The starting design is an antibody Fv modelled against a spore coat protein from Bacillales. It sits across a mostly helical patch, with the heavy chain covering the larger share and the light chain reaching the end of a helix beside a short loop.

Target sequence: MMEPISTKELDYVTDSMSNEDLIIKQCAVLAASTQQNATHSLCMDIINVHNHHYNTLMQTLHQHVPMAPTQNYN

Starting design: VH: QVQLVQSGAEVKKPGASVKVSCKASGYTFTEQDIHWVRQAPGQGLEWMGWIWPLAGLTNYAQKVQGRVTMTADTSTSTAYMDLRSLRSDDTAVYYCARQLGLKGLTVWGQGTTVTVSS VL: DIVMTQTPLSLSVTPGQPASISCKSSQSLLDFGVGNLLYWYLQKPGQPPQLLIYEASNRASGVPDRFSGSGSGTDFTLKISRVEAEDVGIYYCMQGLQPPFTFGQGTKVEIK

Predicted starting complex, target first:
């Protein structure tokens, strides 16, 4: 069963998602600019890992944040 | 489940063009390279190039440089390989394959047979 | 272009016996940041290639442990500890160090 997520836990999850998104974007910039294929491929690995983390965090929000109850939590 | 599904077989005359599609599902299409690899009848594998859909970046093998264009439509998660000025030695099965970073070409399409004959 | 040379080009094996395929590259495939960018693929009859080994020695997901890869630099080996009927096909090594990415000629493995 899903447990309600607190406002502070929601902030932590959304902050973690923002960090994952930033890593993905920075790796994408490097992958697009590098002339070394090994670096390009490594960036693709990093993007894959962090995209998985981002999606897991988003799924956590979907499962634990129905539209109302955690807004009042402190 | 990651899948790559390619368009059907083509018969072409020399001098024509062919455009093969590769529809991706089960992963984030824009974030990984799609490679194109061909195999002439009874022959080994020959790399043709890749496209990175997120950036629209391409890298083509010298042997096909100038005759090939690789594109991606992110709205349909479909990669395309357009080979122009076809010759009889372009007769091959054309594969798309998704790279997963350093793991290499982890998922391959079923192949598209292109026959170039007069 | 990096030339990839496989030996043997054909191999006939009694079921349950080991098989060994050599792949040699014309220059080192070792990247000091990430390791040996050498890959093994199997193409079973009538099928597209499938990844067996990445970075010289790592088995891809779902690949049985009777397959193992080894080697470094320019010399690489794929071993099958006990060949089974489903292992029939053509084995290719590929370098992933630099474009154009190149494959060996292939080694056809058959059951005697």
């Amino acid at each position: 069963m899903m447990e309600p997520i607190s406002t502070k836990e929601l902030d932590y999850v959304t902050d973690s998602m923002s960090n994952e998104d930033l890593i993905i974007k920075q790796c994408a910039v490097l992958a697009a600019s590098t002339q070394q294929n090994a670096t390009h491929s490594l960036c693709m690995d990093i993007i894959n890992v962090h995209n998985h983390h981002y999606n897991t965090l988003m799924q956590t929000l979907h499962q634990h944040v129905p539209m109302a109850p955690t807004q009042n939590y402190n | 489940q990651v899948q790559l599904v390619q368009s059907g077989a083509e018969v072409k005359k020399p001098g024509a063009s062919v455009k093969v599609s590769c529809k991706a599902s089960g992963y984030t299409f824009t974030e990984q390279d799609i490679h194109w690899v061909r195999q002439a009848p009874g022959q080994g594998l020959e790399w043709m190039g890749w496209i990175w859909p997120l950036a629209g970046l391409t890298n083509y093998a010298q042997k096909v440089q100038g005759r090939v264009t690789m594109t991606a439509d992110t709205s349909t998660s479909t990669a395309y390989m357009d080979l122009r000025s076809l010759r009889s030695d372009d007769t091959a099965v054309y594969y798309c394959a998704r790279q997963l970073g350093l793991k290499g070409l982890t998922v391959w399409g079923q192949g598209t047979t292109v026959t170039v004959s007069s | 272009d990096i030339v990839m040379t496989q030996t043997p080009l054909s191999l006939s094996v009694t079921p349950g016996q080991p098989a060994s395929i050599s792949c040699k590259s014309s220059q080192s495939l070792l990247d000091f940041g990430v390791g040996n960018l050498l890959y093994w693929y199997l193409q079973k009859p009538g099928q597209p290639p499938q990844l067996l080994i990445y970075e010289a020695s790592n088995r891809a997901s779902g690949v049985p442990d009777r397959f193992s890869g080894s080697g470094s630099g320019t010399d690489f080996t794929l071993k099958i500890s006990r060949v089974e009927a489903e292992d029939v096909g053509i084995y290719y090594c590929m370098q992933g160090l630099q474009p154009p990415f190149t494959f060996g000629q292939g080694t056809k493995v058959e059951i005697k």

Numbering runs sequentially along each chain and follows no antibody scheme. Heavy W52 lies over target A28, A31, A32, H40 and M44. Nearby, heavy D33 hydrogen-bonds to target H40, heavy Q32 to the backbone of target M44, and heavy T28 to target N51. CDR-H3 meets target S41, L42, D45 and N48, while the light chain contacts target N37, A38 and L42. All structures and binding outcomes here are computer predictions, and none has been measured.

Heavy G101→E ranks about level with the start. The glycine, in CDR-H3, only grazes target S41, M44 and D45, and the glutamate puts a negative charge near that aspartate. The pose shifts: heavy E31 moves from target I47 to N48 and heavy D33 gains contact with target M44, while heavy T28 and Q32 lose their hydrogen bonds. These changes may roughly cancel, and the start remains the current lead.

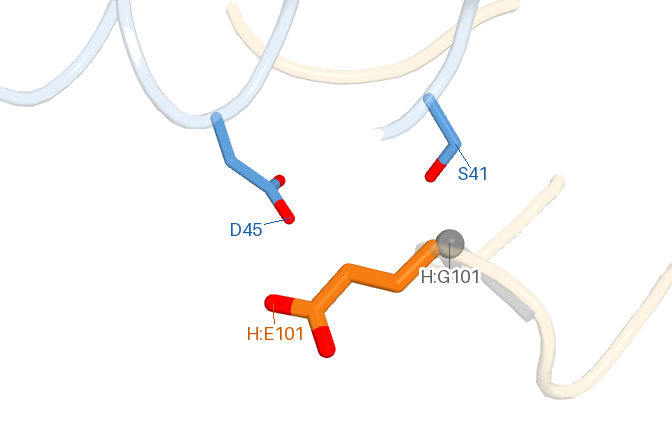
Heavy G101→E beside target S41 and D45, with the old residue in gray, the new one in orange and the target's residues in blue. Each close-up shows one of several predicted models, with close polar atoms joined by dashes; the text follows the consensus of the predictions, so the two can differ.

With heavy Q32→H/W52→Y, the modelled interaction gets far weaker. Both original residues contact target M44, the glutamine from CDR-H1 and the tryptophan from CDR-H2. The mutant cannot be placed reliably on the target, so there are no new contacts to read, and this result alone cannot separate the substitutions.

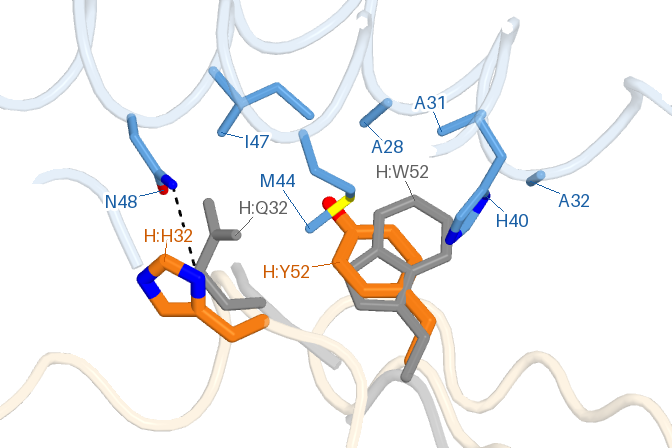
Heavy Q32→H/W52→Y with the surrounding target residues, including A31, H40 and M44.

Heavy W52→Y/light F32→E ranks better and becomes the current lead. The tyrosine keeps an aromatic ring against target A31, A32, H40 and M44, though it no longer reaches A28. Light position 32, in CDR-L1, has no lasting target contact before or after. Heavy D33 picks up target M44, while heavy T28 loses its bond to target N51 and light L37 leaves target A38. These contacts do not clearly explain the gain, and neither substitution can be credited alone. The tyrosine's acceptance here does suggest that histidine was the trouble in the previous mutant.

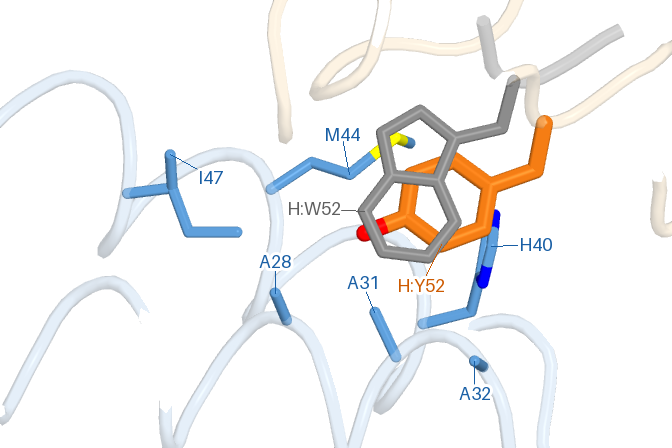
Heavy W52→Y among target A28, A31, A32, H40 and M44.

Heavy Y52→R ranks far lower than the current lead. The ring lay on a largely nonpolar surface of target alanines, H40 and M44, and with arginine no dependable binding mode emerges. A flexible, charged side chain is probably costly to bury there without an acidic partner.

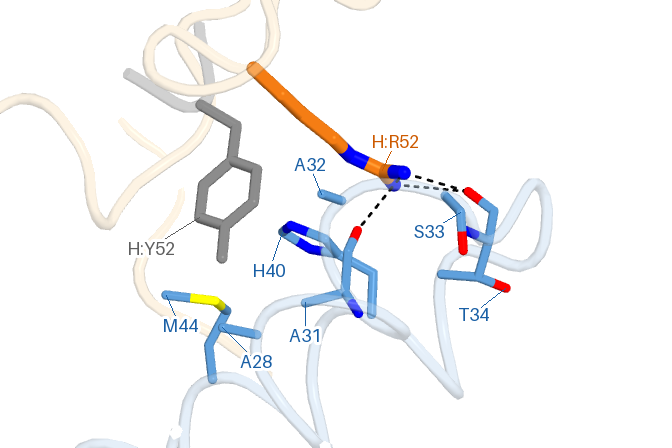
Heavy Y52→R near target A31, A32, H40 and M44.

The mutant heavy E31→D/D33→S ranks far worse. In the current lead, heavy E31 touches target I47 and hydrogen-bonds to N51, while heavy D33 bonds to target H40 and rests against both H40 and M44. Shortening these CDR-H1 side chains could put their partners out of reach, but the mutant's placement is too uncertain to check, and either substitution could be responsible.

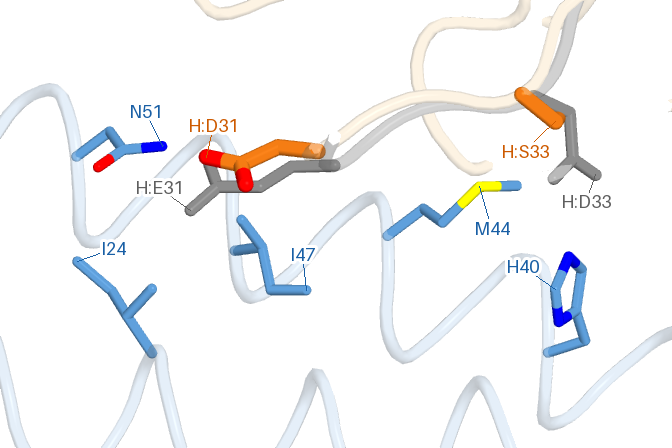
Heavy E31→D/D33→S shown with target H40, M44, I47 and N51.

After heavy A55→E, the modelled interaction gets weaker. Alanine and glutamate at this CDR-H2 position both just brush target A32, so the contacts do not account for the drop. One possibility is that a carboxylate is unwelcome beside this nonpolar patch.

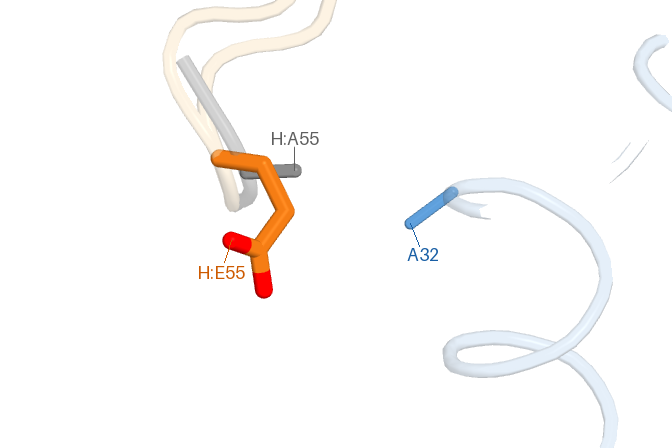
Heavy A55→E next to target A32.

Heavy Q32→V ranks much lower. The glutamine lies against target M44 and hydrogen-bonds to its backbone, whereas the valine mutant has no trustworthy pose. Valine is shorter, branched and unable to make a side-chain hydrogen bond. Together with the earlier histidine mutant, this suggests that glutamine's reach and amide geometry matter here.

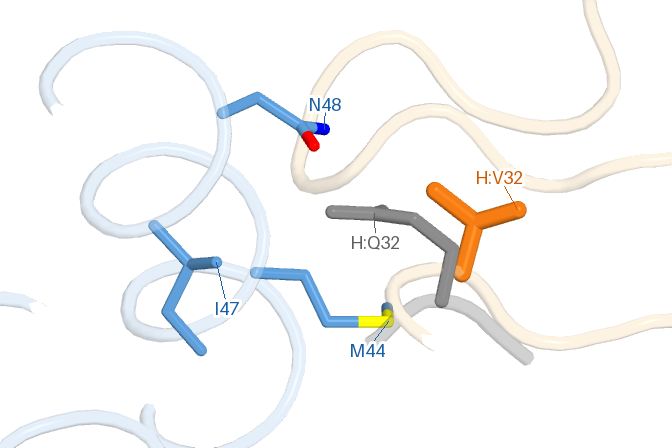
Heavy Q32→V alongside target M44, I47 and N48.

Heavy L102→K/light P99→L ranks worse than the current lead. The CDR-H3 leucine lay across target S41, L42 and D45, with a backbone hydrogen bond to D45. Lysine keeps no consistent contact, even though it could in principle pair with that aspartate. In CDR-L3, the new leucine trades proline's contact with target N37 for a backbone-to-backbone bond with target Q35, and heavy Q99 gains a bond to target N37. The lost CDR-H3 packing is a plausible cause of the decline, though it is not tested alone.

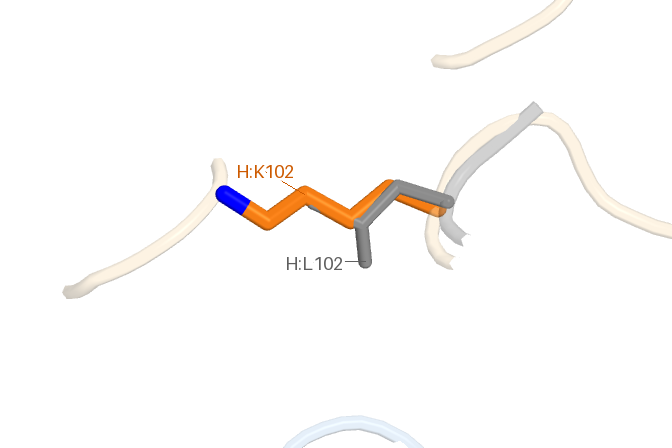
Heavy L102→K, with no target residue near enough to be drawn.

Light P99→T on its own ranks higher and is carried forward. Proline touched target N37, while threonine uses its backbone to hydrogen-bond with target Q35, including a main-chain pairing. Proline lacks a backbone NH and restricts loop shape, so replacing it probably frees CDR-L3 to pair with the target loop, as it also did with leucine. Elsewhere, heavy Q99 switches its hydrogen bond from target S41 to N37, heavy L102 gains contact with target N37, and heavy L57 reaches target A28.

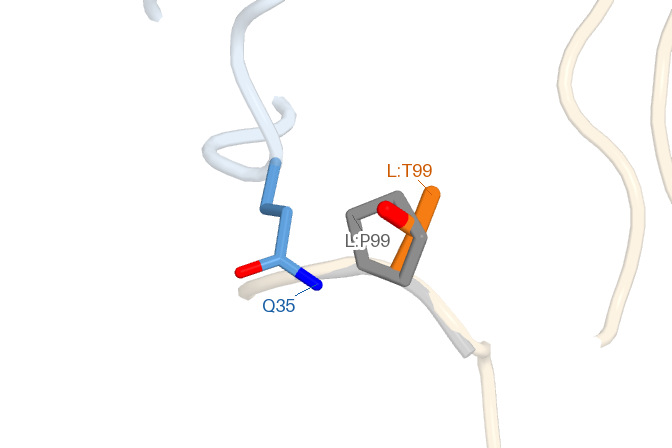
Light P99→T beside target Q35.

Heavy L54→E makes the modelled interaction much weaker. This CDR-H2 leucine rests against target N51, which the glutamate hardly reaches. The losses spread: heavy D33 leaves target M44, light Q98 leaves target Q35, and light T99 gives up some of its hydrogen bonding to Q35. The leucine may help seat the whole Fv in a way that a water-seeking carboxylate cannot.

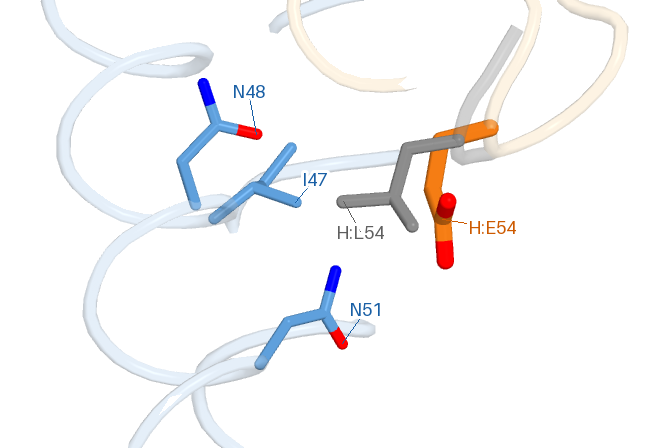
Heavy L54→E with target I47, N48 and N51.

Heavy A55→L ranks better, and this mutant takes over as the current lead. By now the alanine has no persistent target contact, whereas leucine extends to target I47. Added hydrophobic contact is the likely benefit. That reading also fits the earlier glutamate at this position, which offered length but brought a charge with it.

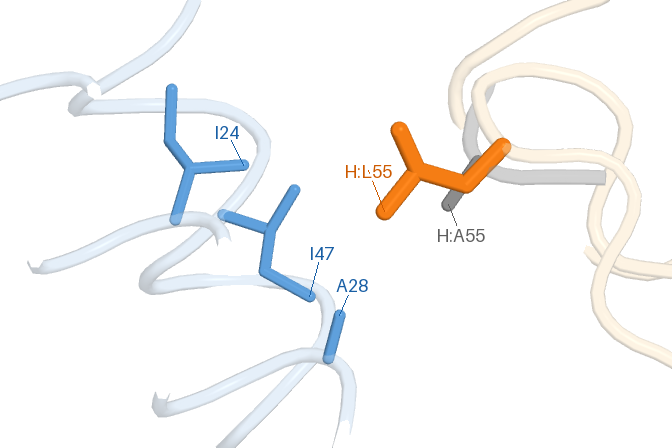
Heavy A55→L among target I24, A28 and I47.

Light T99→V leaves the ranking essentially unchanged, so threonine stays. Valine retains the main-chain pairing with target Q35 and replaces the remaining hydrogen bonding with packing against the same residue. Threonine's hydroxyl therefore seems dispensable, consistent with the earlier gain coming from removal of proline.

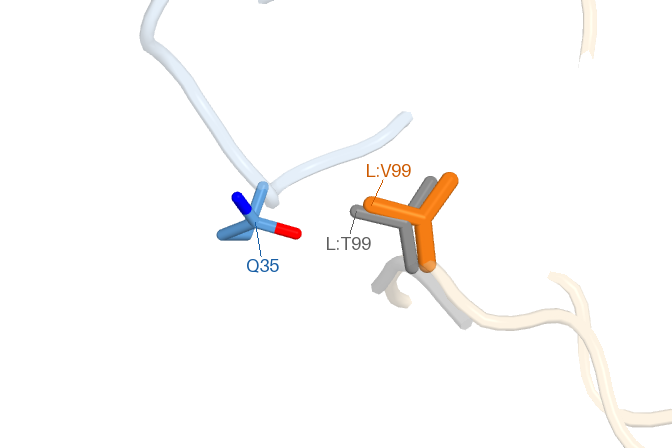
Light T99→V next to target Q35.

With light G96→Q, the modelled interaction is about as strong as before, and the substitution is not kept. Either residue hydrogen-bonds to target N37 through its backbone, which may explain why CDR-L3 accepts the larger side chain. Heavy Q99 loses its own bond to target N37 without an evident net cost.

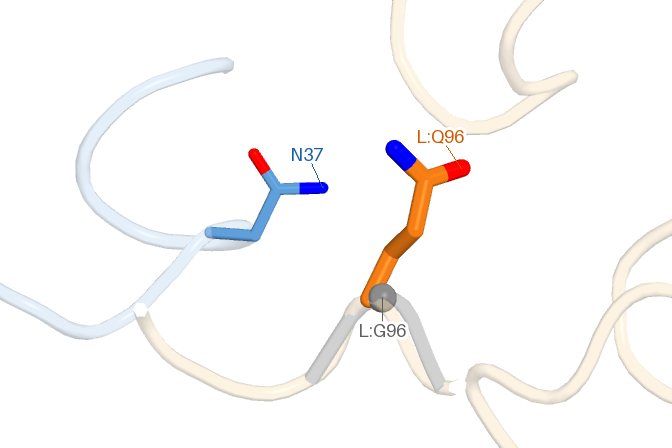
Light G96→Q beside target N37.

Heavy Y52→L ranks lower. In the current lead, the tyrosine sits differently from when it was introduced, lying against target M44 and I47 and hydrogen-bonding to N48. Leucine retains only the M44 contact, while heavy D33 loses target M44 and heavy L55 loses target I47. Taken with the arginine result, this suggests that the site favors an aromatic ring, and that neither length nor hydrophobicity is enough.

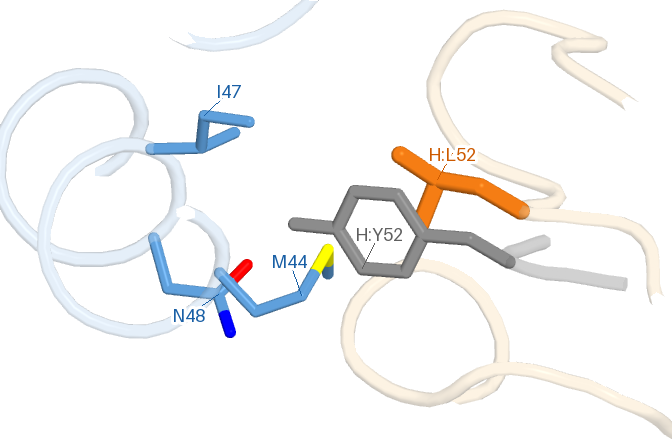
Heavy Y52→L with target M44, I47 and N48.

Light L97→T ranks on a par with the current lead, which keeps its leucine. The backbone-to-backbone hydrogen bond with target N37 is present in both versions, so the side chain at this CDR-L3 position appears to matter little.

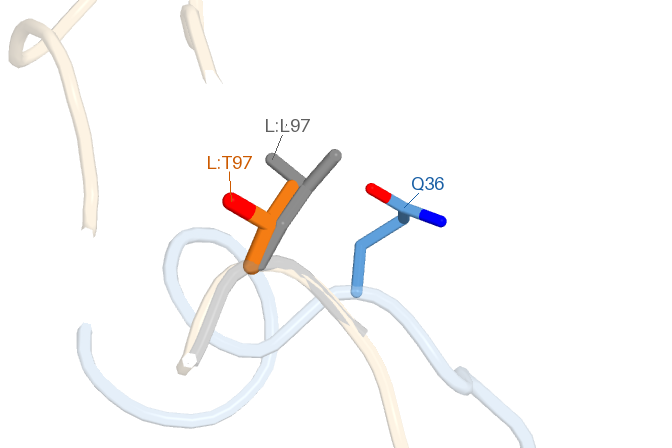
Light L97→T near target Q36.

Light Q98→L makes no appreciable difference to the ranking and is not adopted. The glutamine, also in CDR-L3, contacts target Q35, and leucine touches both Q35 and Q36. Extra nonpolar contact with these polar loop residues probably offers little.

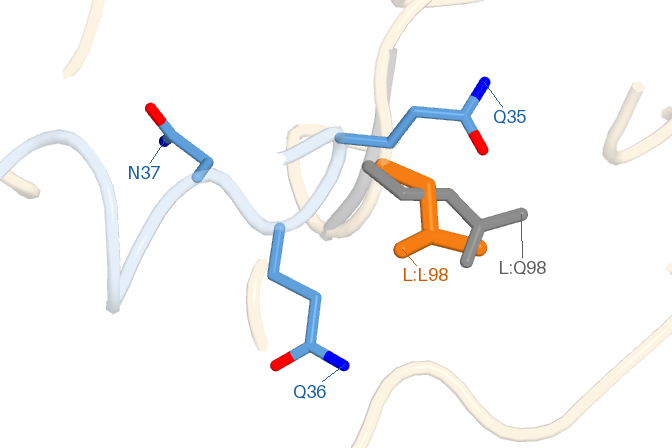
Light Q98→L alongside target Q35, Q36 and N37.

The best design overall carries heavy W52→Y/A55→L and light F32→E/P99→T. It ranks far better than the start, and its interface is predicted with confidence.

Final design: VH: QVQLVQSGAEVKKPGASVKVSCKASGYTFTEQDIHWVRQAPGQGLEWMGWIYPLLGLTNYAQKVQGRVTMTADTSTSTAYMDLRSLRSDDTAVYYCARQLGLKGLTVWGQGTTVTVSS VL: DIVMTQTPLSLSVTPGQPASISCKSSQSLLDEGVGNLLYWYLQKPGQPPQLLIYEASNRASGVPDRFSGSGSGTDFTLKISRVEAEDVGIYYCMQGLQTPFTFGQGTKVEIK

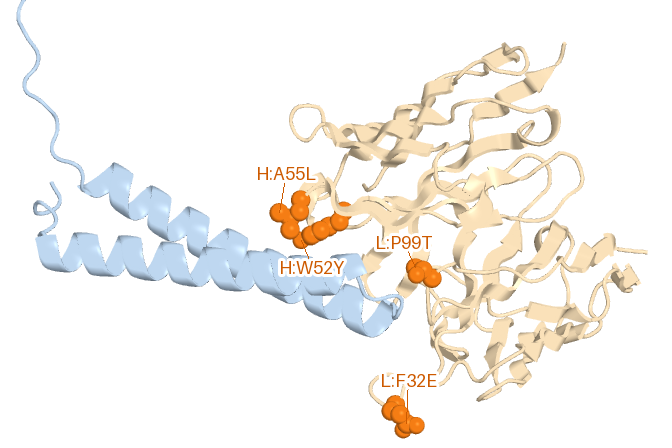
The whole final complex, with the target in pale blue, the binder in pale orange and the side chains that differ from the start as orange spheres.

For this target, the predictions favor aromatic and aliphatic side chains from CDR-H2 over the helices. That means a ring at heavy 52, where tyrosine reaches target M44, I47 and N48, with leucine at heavy 54 against target N51 and at heavy 55 against target I47. They also favor keeping heavy Q32, although it makes no direct contact in the final model. Heavy E31, D33 and L102 look worth preserving for their contacts with target N48, H40 and S41 respectively, but that evidence comes only from paired substitutions.

At target Q35 and N37, the predictions favor backbone hydrogen bonds from CDR-L3. Threonine or valine serves at light 99, and the side-chain changes tried at light 96 to 98 are neutral. They disfavor proline at light 99, valine at heavy 32, leucine or arginine in place of the ring at heavy 52, and glutamate at heavy 54 or 55.